Interviewer: The target is a VRR-NUC domain-containing protein from a marine sediment metagenome.

Target sequence: MSETQIVREIIRQLKKAGGDGYHVHGSTMQRAGEPDIDGSYPSSDGEWLHLKIEVKTATGVATLLQLYRLEEYRKRGYTTGVVRSWVDVLKLIRRANVNNTNHRR

Starting nanobody: QVQLQESGGGLVQAGGSLRLSCAASGRTDGITEMGWFRQAPGKEREFVAAIPVETGSTYDADSVKGRFAISRDNAKNTVYLQMNSLKPEDTAVYYCAAFVFVVTDGSRRETIYWGQGTQVTVSS

A model of the two together, with the target as the first chain:
């Protein structure tokens, strides 16, 4: 499965779950290392998770610059990670929901 | 855990050269890529250059292209940044970074370890 196919499946699943997502295509106007998916997912506490996701094939590895971009978005409150499937996105979402529950009080 | 020790920073005149070094120690077998970032006072940290361990296919920021060159000594887990034709705008704290990628129980974990930084000051 190509990286583009994985991106499309993740966006489809985000929309199915009541969120949204779109592919951030590389272009001459984009800064290097931008995450592949900009998305949203309804949180378990009634809020929204805002996602910045780098997508790789099963054997692909993110670059240092890509990972740095994800960390910068994470510091700004995004849910971020490198994923290879929709299952990986769900793991990121689960982790984010647990953290939000711990901070609700 | 990965520790990174930078060295080679200092004061240099515009047009001059410096060579930065970064030695990695600890659990270095998980390092997949090493690189350099920099941060000038009042500015966000910015990417400078990186080298993937397996391929050696370096890449660098446009602002330093043709002037800086990253290289790696695989035997010593050390990366170098050769900085030529230095300009006052290259003045910054330079940080070594190591990308560690591990797969455990089907899960993938990616993280960046940072060095302490070394000051480079380019005077006119």
């Amino acid at each position: 499965m190509s990286e583009t196919q994985i991106v499309r499946e993740i966006i489809r699943q985000l929309k199915k779950a009541g969120g949204d997502g779109y592919h951030v295509h590389g272009s001459t106007m984009q800064r290097a290392g931008e995450p592949d998916i900009d998305g949203s997912y309804p949180s378990s506490d009634g809020e929204w998770l805002h996602l910045k996701i780098e997508v790789k094939t099963a054997t692909g590895v993110a670059t240092l610059l890509q990972l740095y971009r994800l960390e910068e978005y994470r510091k700004r409150g995004y849910t971020t990670g490198v994923v290879r499937s929709w299952v990986d996105v769900l793991k990121l979402i689960r982790r984010a929901n647990v953290n939000n529950t711990n901070h609700r009080r | 855990q990965v520790q990174l020790q930078e060295s080679g920073g200092g004061l240099v005149q515009a047009g001059g050269s410096l060579r930065l070094s970064c030695a990695a120690s600890g659990r270095t077998d998980g390092i997949t890529e090493m690189g350099w970032f920099r941060q000038a006072p009042g500015k966000e940290r910015e990417f400078v250059a990186a080298i993937p361990v397996e391929t050696g296919s370096t890449y660098d920021a446009d602002s330093v292209k043709g002037r800086f060159a990253i290289s790696r000594d695989n035997a010593k887990n050390t990366v170098y940044l050769q900085m030529n034709s230095l300009k006052p705008e290259d003045t910054a704290v330079y940080y070594c970074a190591a990308f560690v990628f591990v797969v455990t129980d089907g899960s993938r974990r990616e993280t960046i370890y940072w060095g302490q930084g070394t000051q480079v000051t380019v005077s006119s």

Designer: All structures and binding effects here are computed from modelled interfaces, not measured.

Interviewer: The first round makes the binder replacement A50T. What happens?

Designer: A50, in CDR2, only grazes target L64. The replacement underperforms in silico. Threonine rests against L64, but binder Y59 loses its hydrogen bond to that residue's backbone, so the added bulk may disturb a more useful contact.

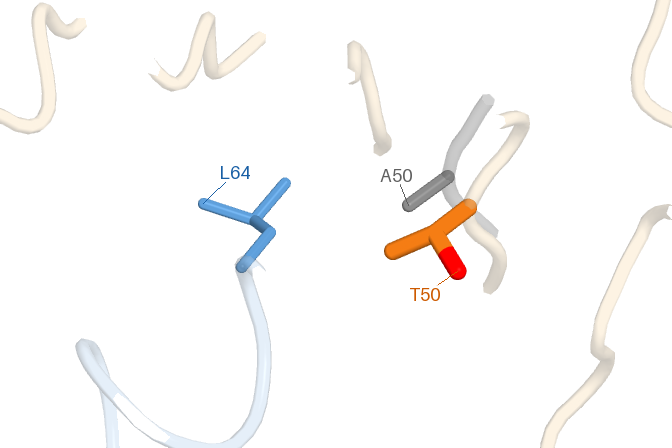
A50T beside target L64, with the old side chain gray, the new one orange and target residues blue. Dashes in these pictures mark polar contacts in a single prediction; the discussion ignores those that don't recur across predictions.

Interviewer: What about R108H in CDR3?

Designer: R108 lies against target R84, pairing two positive charges. Predicted binding is improved, and this becomes the incumbent. Histidine keeps the contact and hydrogen-bonds to R84. Being mostly neutral, it probably relieves repulsion. Binder F101 also gains contact with target V61.

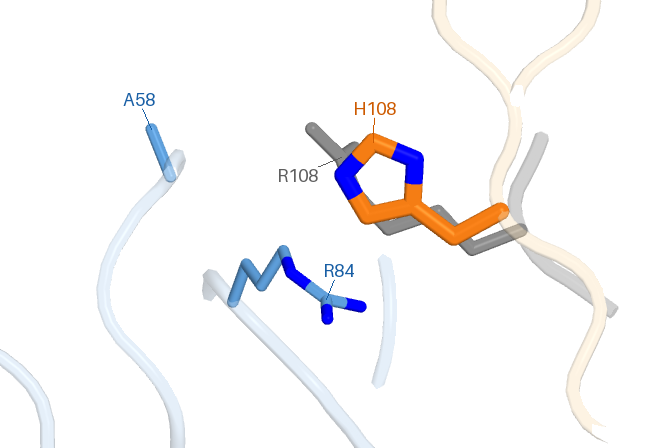
R108H near target A58 and R84.

Interviewer: And G30D, P52Y and F99Y together?

Designer: G30 in CDR1 and P52 in CDR2 have no lasting contacts, while F99 in CDR3 covers target V61 through L64, plus L67. The trio comes out ahead in the prediction, and all three carry forward. Y99 keeps that packing and adds a hydrogen bond to target A62's backbone, Y52 brushes target T63, and D30 stays unengaged. The new hydroxyl at 99 is a plausible contributor, though its effect isn't isolated.

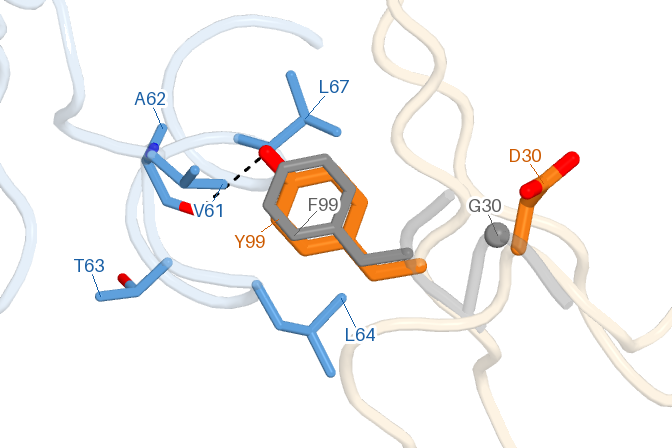
F99Y and G30D with target V61, A62, T63, L64 and L67.

Interviewer: How do E33Q, F101L and V102I fare?

Designer: E33 in CDR1 contacts target T63 and L64, hydrogen-bonding to the latter's backbone. In CDR3, F101 meets target V61 and V102 has no steady partner. The predicted effect is negative. L101 keeps the contact, I102 gains none, and Q33 adds a bond to target A62's backbone. However, binder Y59 loses its bond to target L65, which may outweigh that gain.

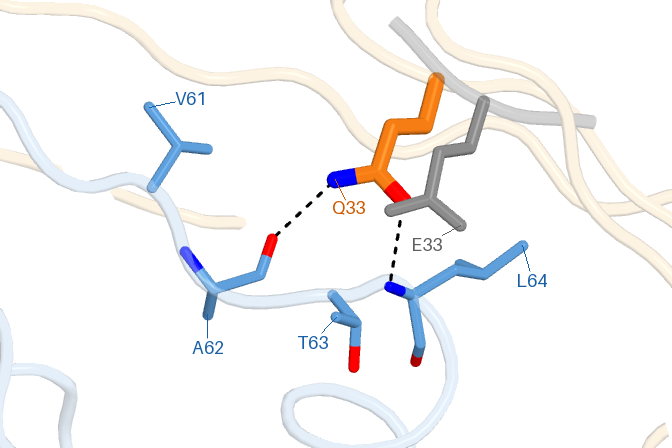
E33Q with target V61, A62, T63 and L64.

Interviewer: What does S57N do?

Designer: S57 in CDR2 has no persistent target contact. Predicted binding is essentially unchanged, so the incumbent stays. Asparagine finds no partner either, which probably explains the tie.

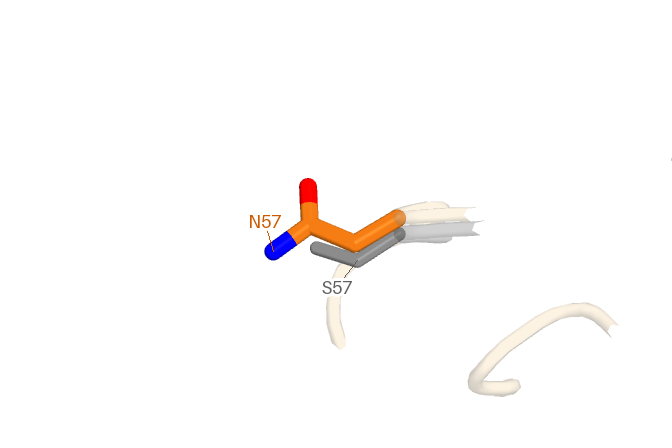
S57N, with no target residue close enough to draw.

Interviewer: Suppose the replacements are G35N, Y59I and T111F.

Designer: G35 in CDR1 skims target L64, Y59 in CDR2 bonds to the backbone of target L64 and L65, and T111 in CDR3 brushes target L67. This variant is far inferior by the score. It has no reliable pose to inspect, but isoleucine lacks tyrosine's hydroxyl, and the other replacements could cause crowding.

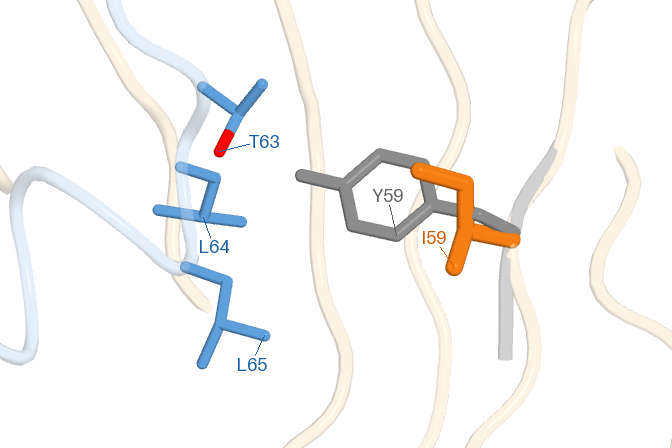
Y59I laid onto the earlier design's pose, beside target T63, L64 and L65.

Interviewer: And G35D alone?

Designer: The glycine, with no side chain, sits just within reach of target L64. Predicted binding is sharply reduced, and no convincing pose emerges. Aspartate probably forces bulk and charge against the leucine. Together with the asparagine variant, that suggests little room for a polar side chain here.

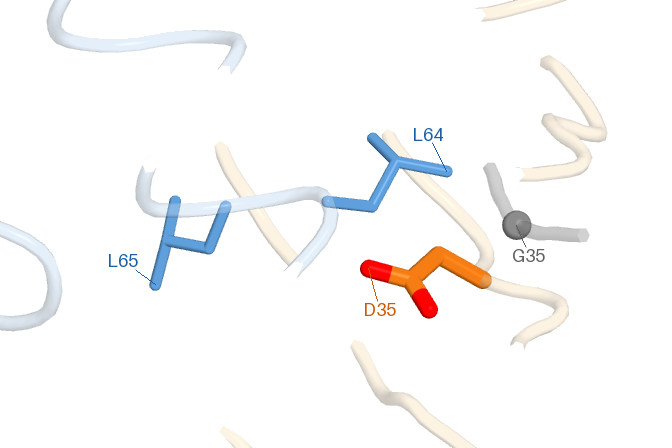
G35D near target L64 and L65.

Interviewer: What comes of T111S?

Designer: T111 makes only glancing contact with target L67. The prediction is about level, and threonine stays. Serine touches L67 just as lightly, so the missing methyl seems to matter little.

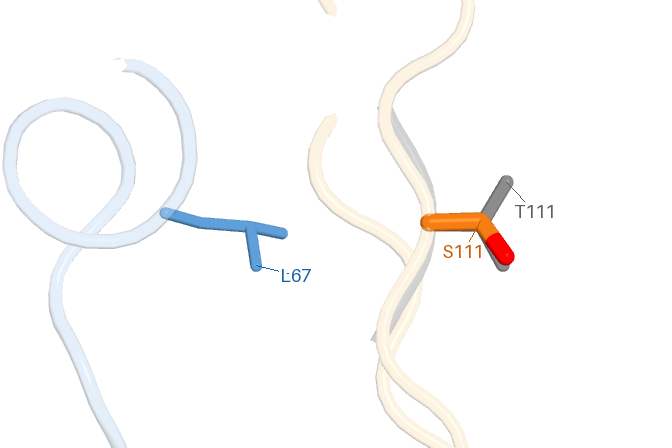
T111S beside target L67.

Interviewer: This round combines Y52N, H108Y and T111A. How does it compare?

Designer: Y52 and T111 lightly touch target T63 and L67 respectively, and H108 rests on target R84. The combination comes out far behind in the prediction. Y108 still meets R84, while the smaller N52 and A111 lose their light contacts. Such modest changes don't explain so large a drop.

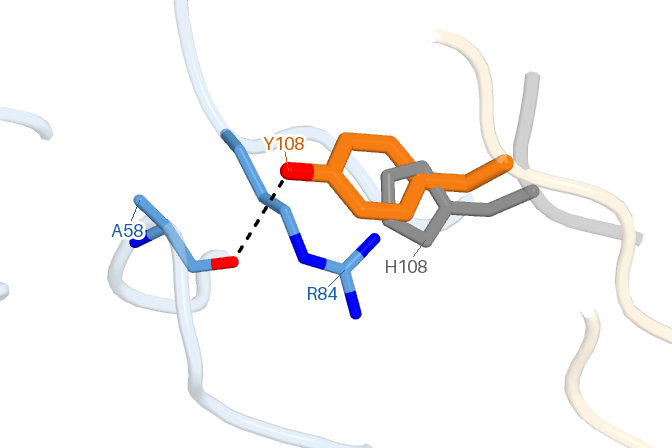
H108Y near target A58 and R84.

Interviewer: What about H108K, T111I and I112T?

Designer: H108 meets target R84 and T111 grazes target L67. Their CDR3 neighbour I112 nestles against the target helix at L64, L67, Y68 and E71. The predicted effect is strongly negative. The pose shifts, K108 leaves R84, and I111 and T112 only skim the target. Binder Y59 and Y99 lose their bonds to the target backbone. Renewed charge repulsion and a smaller, more polar residue at 112 could both contribute.

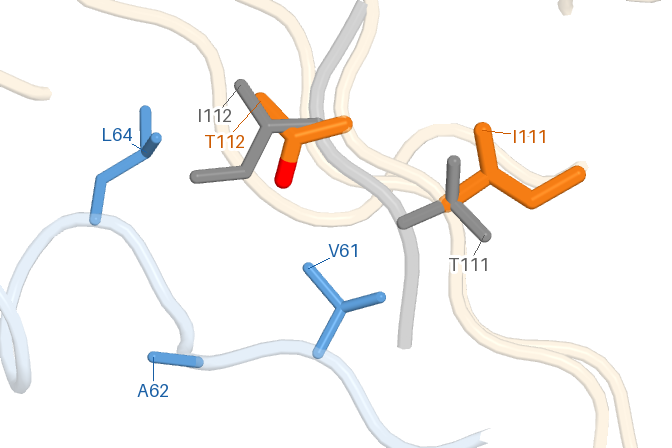
I112T and T111I with target V61, A62 and L64, the old binder laid onto the new pose.

Interviewer: How does E33Q do by itself?

Designer: E33 lies against target T63 and bonds to the backbone of target L64. The replacement underperforms heavily in silico. Glutamine bonds to the backbone at both target A62 and L64, but binder Y99 loses its hold on A62, and binder Y59 again loses its bond to target L65. Glutamate's side chain only accepts hydrogen bonds, whereas glutamine's also donates, which may upset this network. A new salt bridge from binder E44 to target R31 doesn't rescue it.

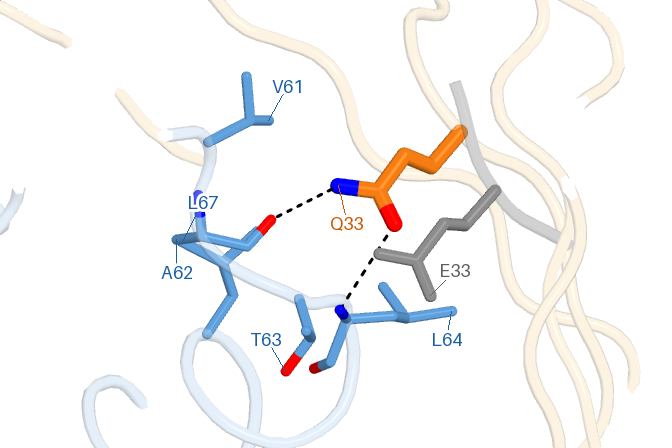
E33Q with target V61, A62, T63, L64 and L67.

Interviewer: And F101Y, T111I and I112Y?

Designer: F101 contacts target V61, T111 brushes target L67, and I112 fits against the helix. Predicted binding is greatly reduced, with no trustworthy pose. Tyrosine may be too large at 112, but the replacements can't be judged separately.

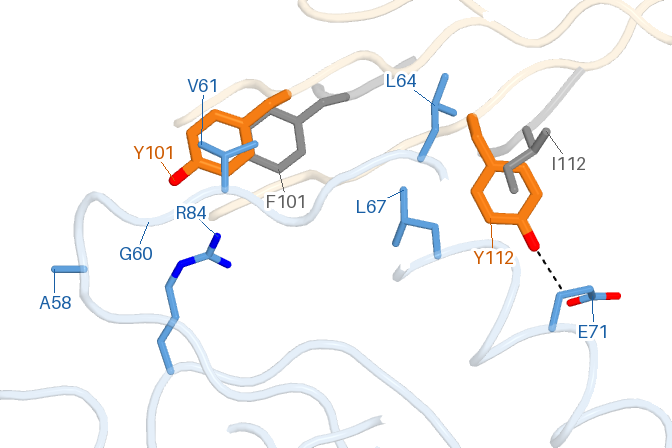
I112Y and F101Y with target residues including V61, L64, L67 and E71.

Interviewer: What happens with V102I, E110S and T111S?

Designer: V102 has no steady contact and T111 skims target L67. E110 in CDR3 lies along target L67 and V82 and forms a salt bridge with target R84. By the score, the variant is far inferior. S110 retains only L67, while binder Y99 loses target V61 and binder H108 loses R84. Since T111S alone is neutral and I102 remains unengaged, losing glutamate's reach and charge is the likeliest cause.

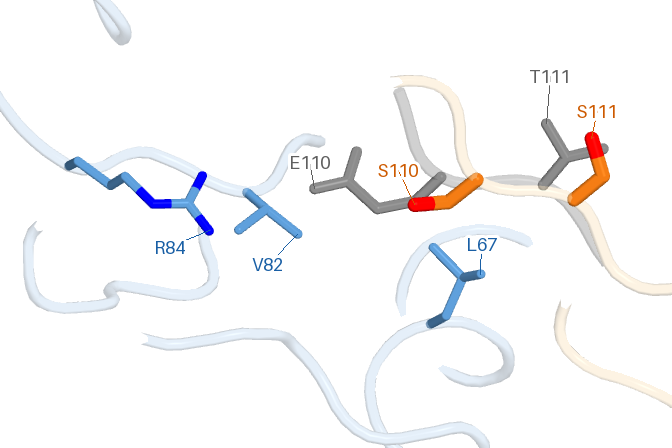
E110S and T111S with target L67, V82 and R84.

Interviewer: Where do Y99W, E110L and I112P land?

Designer: Y99 covers the target loop around A62, E110 pairs with target R84, and I112 sits on the helix. The set lands far behind in the prediction, without a dependable pose. Tryptophan lacks the hydroxyl, leucine cannot form the salt bridge, and proline may distort the backbone. Any of these could matter.

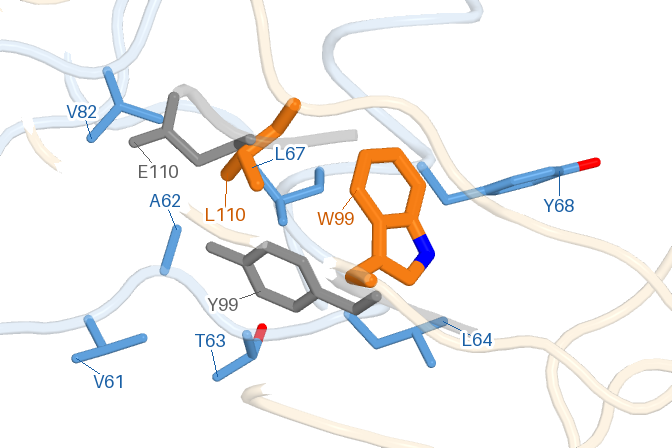
Y99W and E110L with target residues including A62, L64, L67 and V82.

Interviewer: What about E33M, Y52A and Y99F?

Designer: E33 and Y99 bond to the target backbone at L64 and A62 respectively, and Y52 grazes target T63. The variant underperforms severely in silico, and its placement is uncertain. Phenylalanine at 99 supports a pose in the starting design, so that reversal alone seems insufficient. Removing both hydrogen-bonding groups may be the problem.

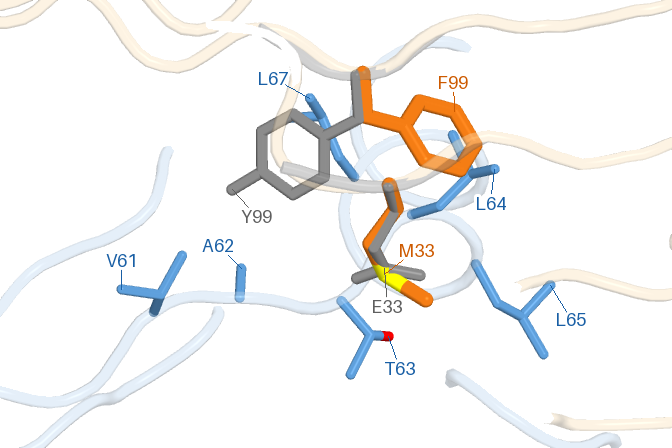
Y99F and E33M laid onto the earlier design's pose, near target residues including A62, T63 and L64.

Interviewer: And D105G?

Designer: D105 in CDR3 has no regular target partner. The predicted effect is neutral, and the incumbent stands. Glycine makes no steady contact either, consistent with a position outside the interface.

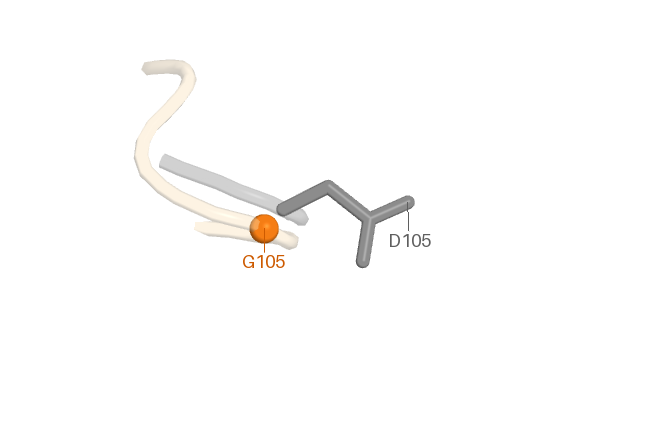
D105G, with no target residue close enough to draw.

Interviewer: Which design is best overall?

Designer: The incumbent from the third round, carrying G30D, P52Y, F99Y and R108H. It outperforms the start in silico and has a confidently predicted interface.

Final sequence: QVQLQESGGGLVQAGGSLRLSCAASGRTDDITEMGWFRQAPGKEREFVAAIYVETGSTYDADSVKGRFAISRDNAKNTVYLQMNSLKPEDTAVYYCAAYVFVVTDGSHRETIYWGQGTQVTVSS

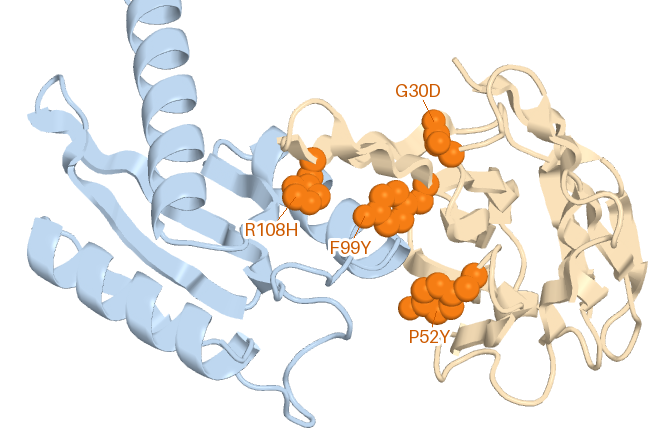
The final complex, with the target pale blue, the binder pale orange and side chains that differ from the start as orange spheres.

Interviewer: What does this target want from a binder?

Designer: The predictions favor hydrophobic cover for the target helix at L64, L65, L67 and Y68. Binder A97, Y99 and I112 supply it, with framework F37, F47 and W114. They also favor hydrogen bonds to the target backbone at A62, L64 and L65, from a glutamate at binder position 33 and tyrosines at 59 and 99. Near target R84, the preference is for glutamate at binder 110 and histidine at 108 rather than a positive charge.

They argue for keeping binder 35 and 50 small and for caution in replacing I112, though it changes only alongside other residues. The replacements at binder 57 and 105 offer no predicted gain. Above all, the predictions disfavor adding a contact at the expense of the existing hydrogen bonds to the target backbone.